# Editing an antibody Fv against ThiS

The target was the bacterial thiamine biosynthesis protein ThiS.

Target sequence: MGRLIVANRRGHQVVEWPDTDTDTEEALEQIAIAERIIEEARAHGALISKKVDGQHVLDRAPFDPEAEEYQIVAPIAGG

Starting Fv, with heavy (HC) and light (LC) chains each numbered sequentially: VH: QVQLVQSGAEVKKPGSSVKVSCKASGYAFTDYIMHWVRQAPGQGLEWMGEIAIKDDIKDYNQRFKGRVTITADESTSTAYMELSSLRSEDTAVYYCARGEYSPSDYLDIWGQGTLVTVSS VL: DIVMTQTPLSLSVTPGQPASISCRSSQSLINSYGNLYLHWYLQKPGQSPQLLIYEASNRASGVPDRFSGSGSGTDFTLKISRVEAEDVGVYYCMQNASSHFTFGQGTKLEIK

Structure prediction before any mutation:
């Protein structure tokens, strides 16, 4: 189970997706939703961090559904 | 005027540590990412690590195996890079460089460099 | 780590003539939105590196229009339409498509 933490003006939201060894259409849709949110955030200038060995580091690579956790560091619309 | 001014050259013995400072001026220090890059004599550029200052998010090049510590002091607009357990191959010019707080984090402003010489 | 390979490693160019430098990456540097994570730097003799081209093709502020960048995926090119004496130095490509930035080996440009 991977997750994306989205901090915006509505508070913290969590988007989750199943492990990649789950190949149902629902699982693939959740993975695609998480990828879209992250890539749209990058397109609007937000930084993304990924949890590696218990610590968040800046991440610039394409979405990795094997990742444990992502976080949007700078909210969309720069504010 | 935007600039990064680094501390002066240092001569160190193997096994010791060095801490290089990088003072920023002319911009909002916490709104950017600070990077450290080194260049051994006659060699190319090697990225050492970064700090996203506002959020205190750090990452390091694994080649240094935990010998590098990057910090920032917001009150003085100064970033630091500390390299421990120095070896002769750590002789290099060490640069700080600024990156945008964005996914397109290219290094747009560089410090003047700090020569660190490690010799017995 | 993403390996960046530059060719040639050295160039000797008559002033006024064009120059071309290739940079190849071991992995694609383009994301699903078309962003290119490839940048070019010039280190003039005795100076710090300076940004020339960002995101493969955009000139940094103050960079003359004789400098141009192109490419996508894994294959990128920096071109100088007419080399001038002030263009001497070492040219580096850099990727930031992963958590660890890596540079090419550098291409030394000299005037002959």
């Amino acid at each position: 189970m991977g997750r994306l933490i989205v901090a915006n003006r509505r508070g913290h939201q969590v988007v989750e997706w199943p492990d990649t060894d789950t190949d149902t259409e629902e699982a693939l849709e959740q993975i695609a939703i998480a990828e879209r949110i992250i890539e749209e955030a990058r397109a609007h200038g937000a930084l993304i961090s990924k949890k590696v060995d218990g610590q968040h580091v800046l991440d610039r690579a394409p979405f990795d559904p094997e990742a444990e956790e992502y976080q949007i560091v700078a909210p969309i619309a720069g504010g | 005027q935007v600039q990064l001014v680094q501390s002066g050259a240092e001569v160190k013995k193997p096994g010791s540590s060095v801490k290089v400072s990088c003072k920023a001026s002319g911009y909002a220090f916490t709104d950017y990412i600070m990077h450290w890059v080194r260049q051994a004599p006659g060699q190319g550029l090697e990225w050492m690590g970064e700090i996203a200052i506002k959020d205190d998010i750090k990452d390091y090049n694994q080649r240094f195996k935990g010998r590098v510590t990057i910090t920032a002091d917001e009150s003085t607009s100064t970033a630091y890079m500390e390299l421990s357990s120095l070896r002769s191959e750590d002789t290099a010019v060490y640069y700080c460089a600024r990156g945008e707080y964005s996914p397109s984090d290219y290094l747009d402003i560089w410090g003047q460099g700090t020569l660190v010489t490690v010799s017995s | 780590d993403i390996v960046m390979t530059q060719t040639p490693l050295s160039l000797s160019v008559t002033p006024g003539q064009p120059a071309s430098i290739s940079c190849r990456s071991s992995q694609s540097l383009i994301n699903s939105y078309g962003n290119l994570y490839l940048h070019w730097y010039l280190q003039k003799p005795g100076q710090s590196p300076q940004l020339l081209i960002y995101e493969a093709s955009n000139r940094a502020s103050g960079v003359p229009d004789r400098f141009s960048g192109s490419g996508s995926g894994t294959d990128f090119t920096l071109k100088i339409s007419r080399v001038e004496a002030e263009d001497v130095g070492v040219y580096y490509c850099m990727q930031n498509a992963s958590s660890h930035f890596t540079f090419g080996q550098g291409t030394k440009l000299e005037i002959k």

All structures and outcomes here were computed, so they are predictions that no experiment has checked.

## The LC CDR3 loop and target Arg60

The first mutant, LC S98R, had better predicted affinity than the starting design. LC Ser98 had only grazed target Arg60, whereas the longer arginine lay against target Ala61. Next door, LC Ser99 gained a hydrogen bond to the backbone of target Leu58. The benefit may have come from seating this stretch of CDR3 better, without any need for the positive charge. This mutant became the template, meaning the best design so far and the one on which further edits were made.

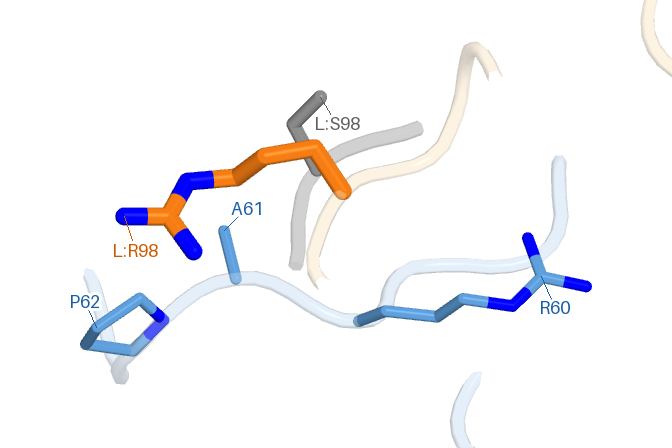
LC S98R near target Arg60, Ala61 and Pro62, with the old side chain in gray, the new one in orange and target residues in blue. Dashes in these pictures mark polar contacts in a single prediction; the text follows the consensus of the predictions, so the two can differ.

## The loops around target Leu58, Arg60 and Ile76

HC K58V/S102D was predicted to make a far looser binder than the template. In CDR2, HC Lys58 had skimmed target His56 and Val57, and the valine formed a main-chain hydrogen bond with target Leu58. Meanwhile, LC Ser99 lost its own bond to that residue. In CDR3, HC residue 102 stayed at the fringe of target Gly45 and Leu47. An acid beside that nonpolar patch may have shed water without finding a partner, though the pair of edits could not be separated. Neither was kept.

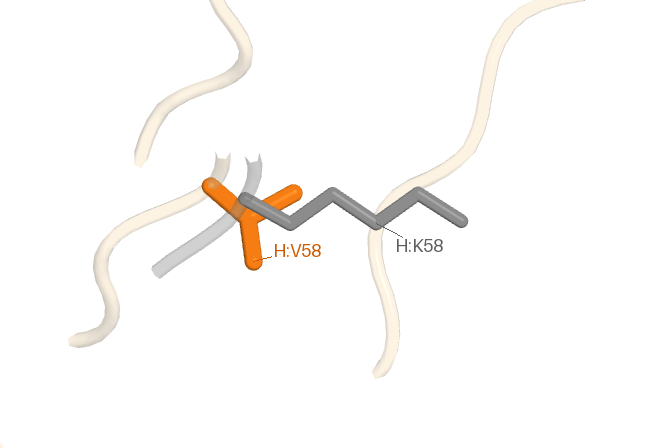
HC K58V, with no target residue close enough to be drawn.

Where HC D31K was made, modelled affinity slipped. This CDR1 position rested against target Ile76 as either aspartate or lysine, so the local contact did not explain the cost of reversing the charge. Farther away, LC Arg98 picked up target Pro62 and LC Ser99 again lost its bond to target Leu58, which suggested a shift in how the Fv sat. The template kept its aspartate.

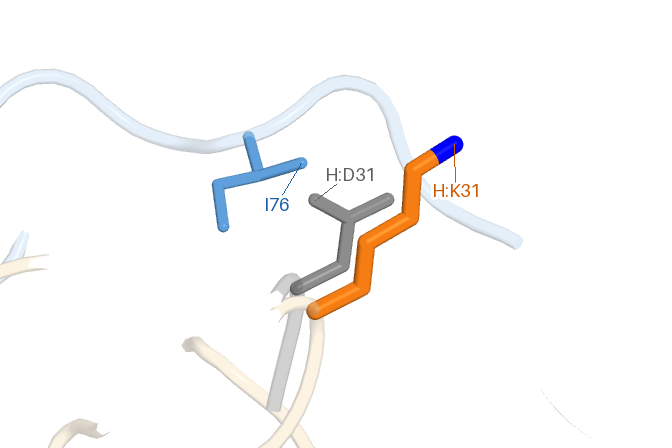
HC D31K beside target Ile76.

For HC I57L/K58V, the model expected binding to hold about level. HC Ile57 had covered target Val57 and Leu58, and leucine, which branches farther from the backbone, also reached target Ser49 and His56. HC Val58 again bonded to the main chain of target Leu58. HC Pro103 gained contact with target Leu47 and a hydrogen bond from its backbone to target Arg60.

Against that, HC Asp55 came off target Val73, HC Asp59 off target Val57, and LC Tyr33 off target Glu39. The gains and losses apparently cancelled, and the template stayed. Since valine was tolerated here, HC S102D became the likelier culprit in the earlier pair.

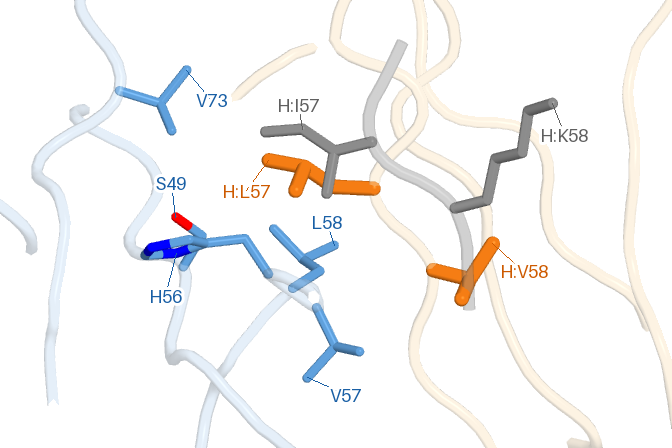
HC I57L/K58V with target Ser49, His56, Val57, Leu58 and Val73.

The binder was next modified through LC F101W, and its computed affinity fell. Both rings lay against target Arg60, as aromatic side chains often do with arginine. HC Ile57 gained target Ser49, but the bond from LC Ser99 to target Leu58 disappeared. Fitting the larger ring into this particular template may have disturbed the neighbouring contacts, and the edit was dropped.

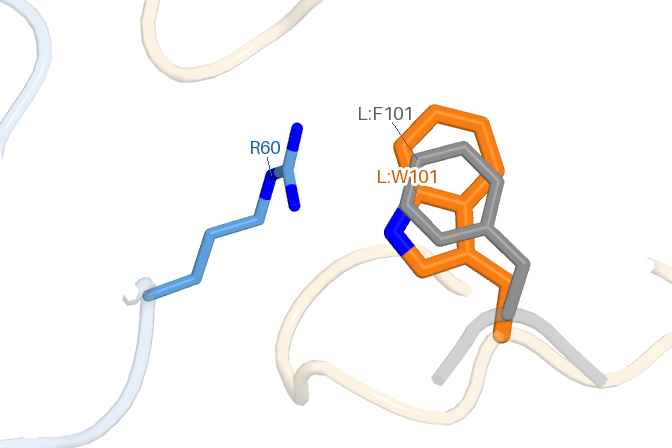
LC F101W beside target Arg60.

With HC K54Y/Y101W and LC N96L, predicted affinity was greatly diminished versus the template. HC Tyr101 had sat against the hydrophobic target residues Leu47 and Ile76. HC Lys54 had been marginal to target Ile76, as had LC Asn96 to target Arg60. The mutant could not be placed reliably on the target, so there were no new contacts to interpret. Added bulk was a plausible cause, but no single edit could be blamed and all were discarded.

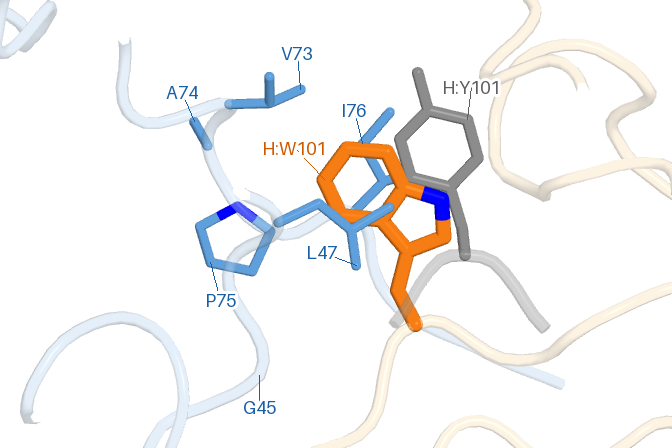
HC Y101W with target Gly45, Leu47, Val73, Ala74, Pro75 and Ile76.

## The target's helix end, strands and C-terminal tail

HC P103Y/D105S was predicted to give a tighter binder than the template. HC Pro103 had rested on target Arg42, Gly45 and Ala46, where the helix runs into a loop. Tyrosine lay against both target Arg42 and Arg60, and its backbone hydrogen-bonded to target Arg60 and the main chain of target Gly45. Proline has no backbone NH, so this swap supplied a potential donor as well as a ring suited to arginine. HC Ser105 gave up the salt bridge that aspartate had made with target Arg60.

Elsewhere, HC Tyr32 met target Gly78 and bonded to the backbone of target Gly79, while HC Lys58 paired its main chain with target Leu58. HC Asp55 lost target Val73, and HC Ile57 and Asp59 lost target Val57. The new backbone bonds and aromatic contacts probably outweighed these losses. Both edits entered the template.

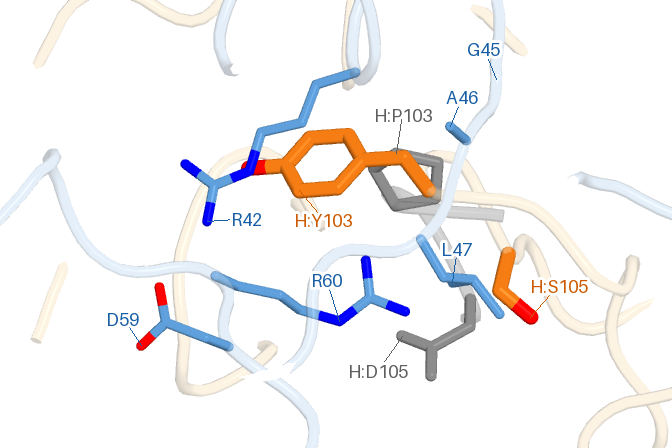
HC P103Y/D105S with target Arg42, Gly45, Ala46, Leu47, Asp59 and Arg60.

Where HC A52L/K58V and LC N31D were made together, expected affinity declined. HC Leu52 pressed against target Leu47 and Leu58, which alanine had hardly reached. HC Val58 kept the main-chain bond to target Leu58, and LC residue 31 remained peripheral to target Ala43. HC Ile57 regained target Val57, LC Tyr33 met target His44, and LC Asn35 bonded to the backbone of target Ala43.

However, HC Tyr32 let go of target Gly78 and Gly79. Extra packing in the middle may have come at the expense of the target's tail, and the mutant was set aside.

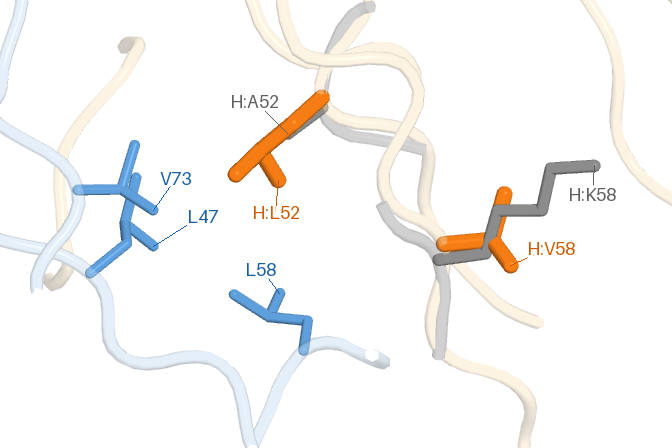
HC A52L/K58V with target Leu47, Leu58 and Val73.

For HC Y101F/S102K with LC Y37L, the model expected binding to fall sharply. HC Tyr101 had contacted target Leu47 and Ile76 and shared a backbone hydrogen bond with the latter. Phenylalanine kept target Leu47 but moved to target Val73 and Pro75, losing that bond. HC Lys102 lay on target Gly45 as serine had, and LC Leu37 lost the tyrosine's faint contact with target Arg42 and Ala43.

HC Ile57 gained target Ser49 and Val57, yet HC Tyr32 again released the tail. A poorer hold on the target's C terminus was a likely explanation, whichever edit caused it. The template was unchanged.

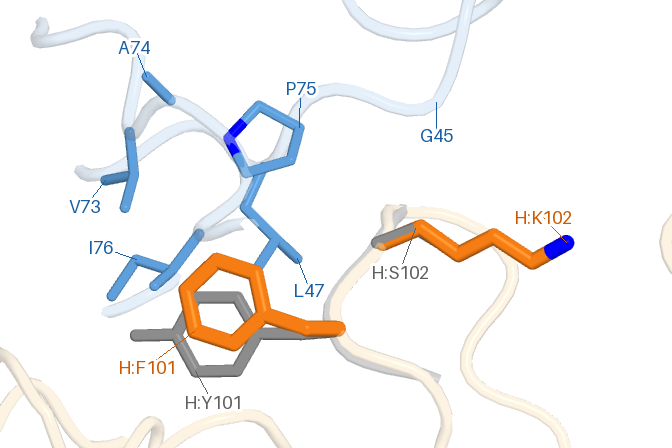
HC Y101F/S102K with target Gly45, Leu47, Val73, Ala74, Pro75 and Ile76.

Through HC E50D/I57L/E100Q, the binder's predicted affinity rose. The shorter HC Asp50 kept the salt bridge to target Arg60 while giving up glutamate's contact with target Leu58. HC Leu57 spread over target Ser49, His56, Val57 and Leu58, of which isoleucine had reached only His56 and Leu58. HC Glu100 had brushed target Ile76 and Gly78, and glutamine made no lasting contact.

Around target Arg60, HC Asp59 added a salt bridge and LC Ser99 moved in, although HC Tyr103 lost its backbone bond there. HC Ser102 exchanged simple contact with target Gly45 for a hydrogen bond to its backbone. Broader strand coverage and better charge pairing could both have helped, and all three edits were carried into the template.

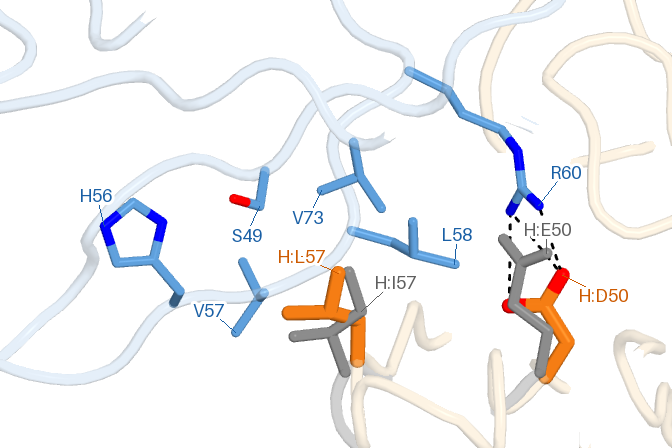
HC E50D/I57L with target Ser49, His56, Val57, Leu58, Arg60 and Val73.

HC Y101W/Y103E with LC F101Q left computed affinity far below the template's. HC Trp101 kept target Leu47 but traded target Ile76 and its backbone bond for target Val73, Ala74 and Pro75, much as phenylalanine had. HC Glu103 still touched target Arg42 but lost target Arg60 and the bond to target Gly45. LC Gln101 scarcely reached target Arg60.

HC Ser102 and LC Ser99 also lost their bonds to target Gly45 and Arg60, respectively, and LC Asn35 left target Ala43. Removing the rings around target Arg60 probably compounded the loss of backbone pairing. None of the edits was retained.

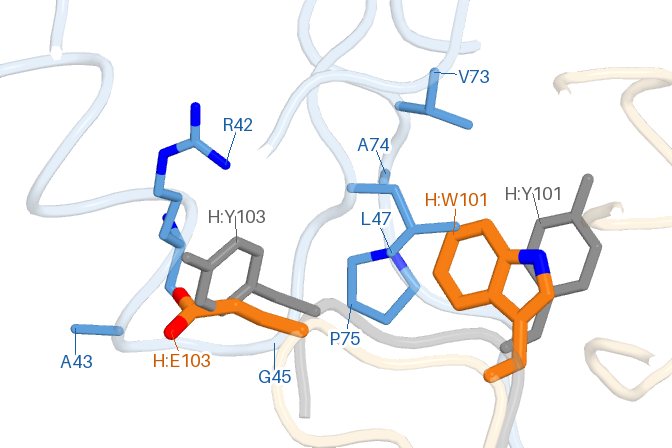
HC Y101W/Y103E with target Arg42, Ala43, Gly45, Leu47, Val73, Ala74 and Pro75.

## The light-chain side of the interface

LC R98D was predicted to make the binder neither appreciably tighter nor looser. LC Arg98 had leaned on target Pro62 while sitting near the like charge of target Arg42. Aspartate only grazed target Arg60, and LC Ser99 no longer nestled against that residue. Relief of repulsion may have offset the lost packing. Arginine stayed in the template.

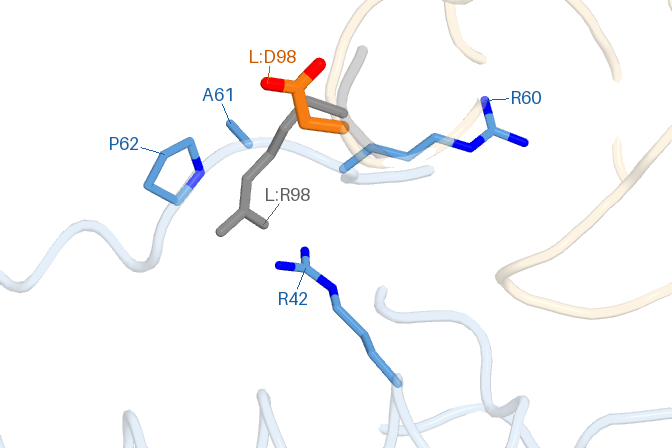
LC R98D with target Arg42, Arg60, Ala61 and Pro62.

Where LC N35T was made, modelled affinity was essentially preserved. Threonine drew back from target Ala43, which the CDR1 asparagine had contacted, and LC Arg98 left target Pro62. LC Asn31 took over at target Ala43, suggesting that neighbours could cover for each other along this helix. The edit was not adopted.

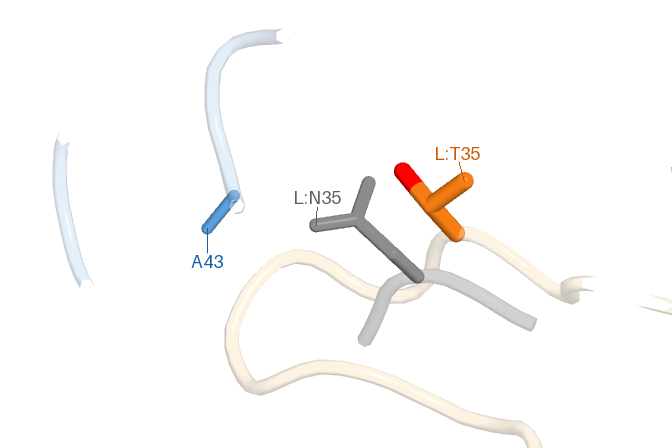
LC N35T beside target Ala43.

For LC F101W, now tried on the newer template, the model expected binding to hold. Tryptophan replaced phenylalanine against target Arg60 with no other change in contacts. Its earlier penalty therefore seemed to depend on the surrounding interface, but the larger ring helped in neither setting, and phenylalanine remained.

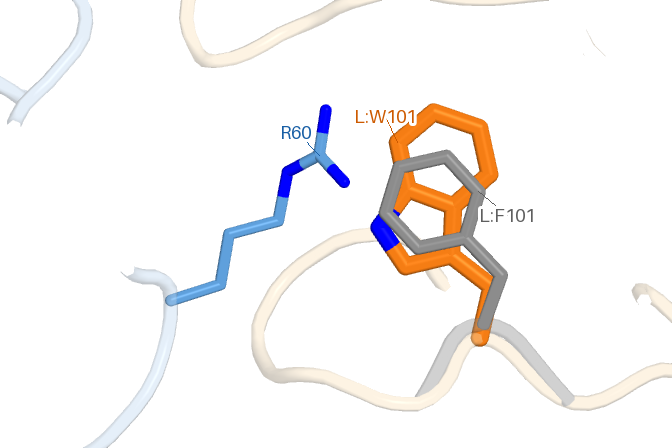
LC F101W next to target Arg60.

When the binder was modified through LC R98N, its predicted affinity held roughly steady. Like aspartate, asparagine removed the like-charge pairing with target Arg42, gave up target Pro62 and only skimmed target Arg60. LC Ser99 lost its packing against target Arg60, while target Glu39 gained a hydrogen bond from LC Ser32 and contact with LC Tyr33. Positive, negative and neutral side chains had now fared alike, so charge at LC position 98 appeared to matter little. The template stood.

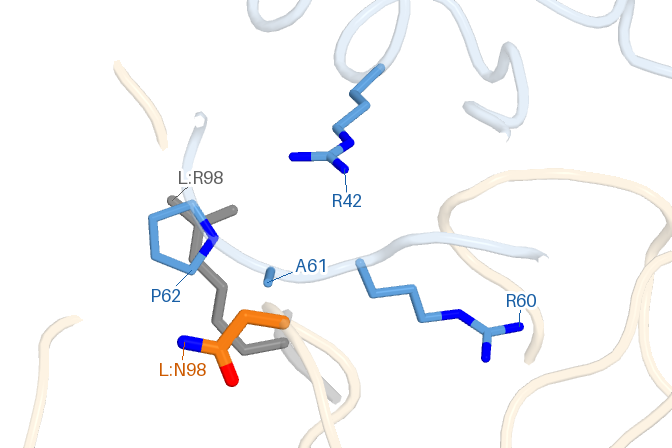
LC R98N with target Arg42, Arg60, Ala61 and Pro62.

## The heavy-chain partners of target Arg60

With HC D50V and LC N35Y, expected affinity was diminished versus the template. HC Val50 could not form the salt bridge to target Arg60 and only just reached target Leu58. LC Tyr35 lost target Ala43 without finding another stable partner. HC Asp59 lost its salt bridge too, HC Leu57 left target Val57, and LC Arg98 left target Pro62.

The backbones of HC Tyr103 and LC Asn96 did bond to target Arg60, but neutral groups were probably poor substitutes for carboxylates. The light-chain edit may have shared the blame, and both were dropped.

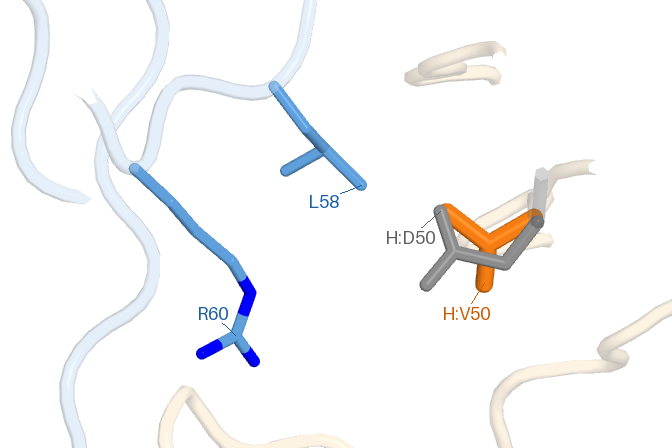
HC D50V with target Leu58 and Arg60.

HC D50Y/Y103W with LC N31Y was predicted to make a much looser binder. In the template, HC Asp50 had paired with target Arg60, and HC Tyr103 had contacted target Arg42 and Arg60 while bonding to target Gly45. LC Asn31 had been at the edge of target Ala43. No dependable bound arrangement emerged for the mutant, so lost charge pairing and crowding around target Arg60 remained only a guess at the cause. These edits were also discarded.

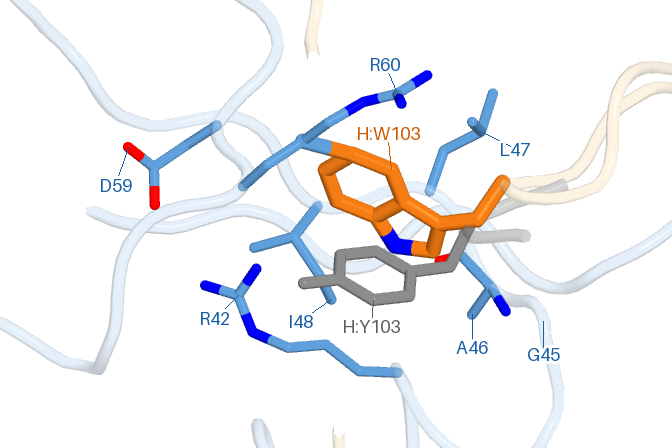
HC Y103W with target Arg42, Gly45, Ala46, Leu47, Ile48, Asp59 and Arg60.

## The whole interface

The best design combined LC S98R with HC E50D/I57L/E100Q/P103Y/D105S. It was predicted to bind far better than the starting Fv, and its interface was modelled with confidence.

Final sequence: VH: QVQLVQSGAEVKKPGSSVKVSCKASGYAFTDYIMHWVRQAPGQGLEWMGDIAIKDDLKDYNQRFKGRVTITADESTSTAYMELSSLRSEDTAVYYCARGQYSYSSYLDIWGQGTLVTVSS VL: DIVMTQTPLSLSVTPGQPASISCRSSQSLINSYGNLYLHWYLQKPGQSPQLLIYEASNRASGVPDRFSGSGSGTDFTLKISRVEAEDVGVYYCMQNARSHFTFGQGTKLEIK

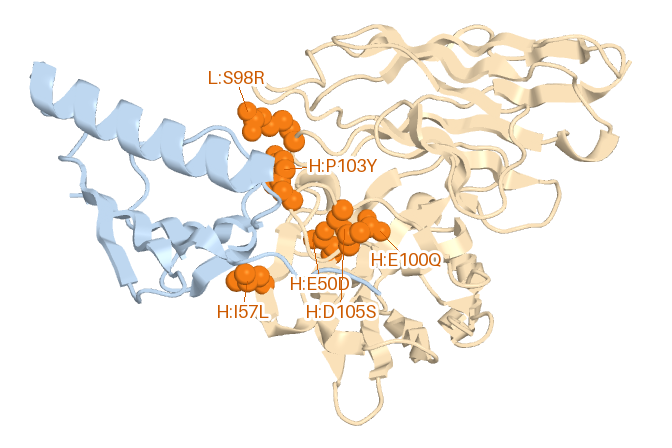
The final complex, with the target in pale blue, the binder in pale orange and side chains that differ from the start as orange spheres.

The predictions favored surrounding target Arg60 with acids and aromatic rings. HC Asp50 and Asp59 supplied the charge, while HC Tyr103 and LC Phe101 supplied the rings. The acid at HC position 105 was dispensable, at least alongside HC P103Y. The target's strands suited aliphatic side chains, with HC Ile33 on target Leu47 and HC Leu57 across target Ser49 and His56 to Leu58.

They also favored hydrogen bonds to the target's exposed backbone: HC Ser102 and Tyr103 to target Gly45, HC Lys58 to target Leu58, and LC Ser99 to target Arg60. Tyrosines held the tail, HC Tyr101 at target Ile76 and HC Tyr32 at target Gly78 and Gly79. The light chain was more forgiving, accepting several polar residues at LC position 98 and threonine at LC position 35.

The changes to avoid, judging from mutants that carried several edits at once, were removing the acid at HC position 50, replacing HC Tyr101 or Tyr103, putting a charge at HC position 102, and adding several bulky residues together. Even on its own, lysine at HC position 31 was disfavored. Extra packing elsewhere did not improve predicted binding when it came with losing the target's tail.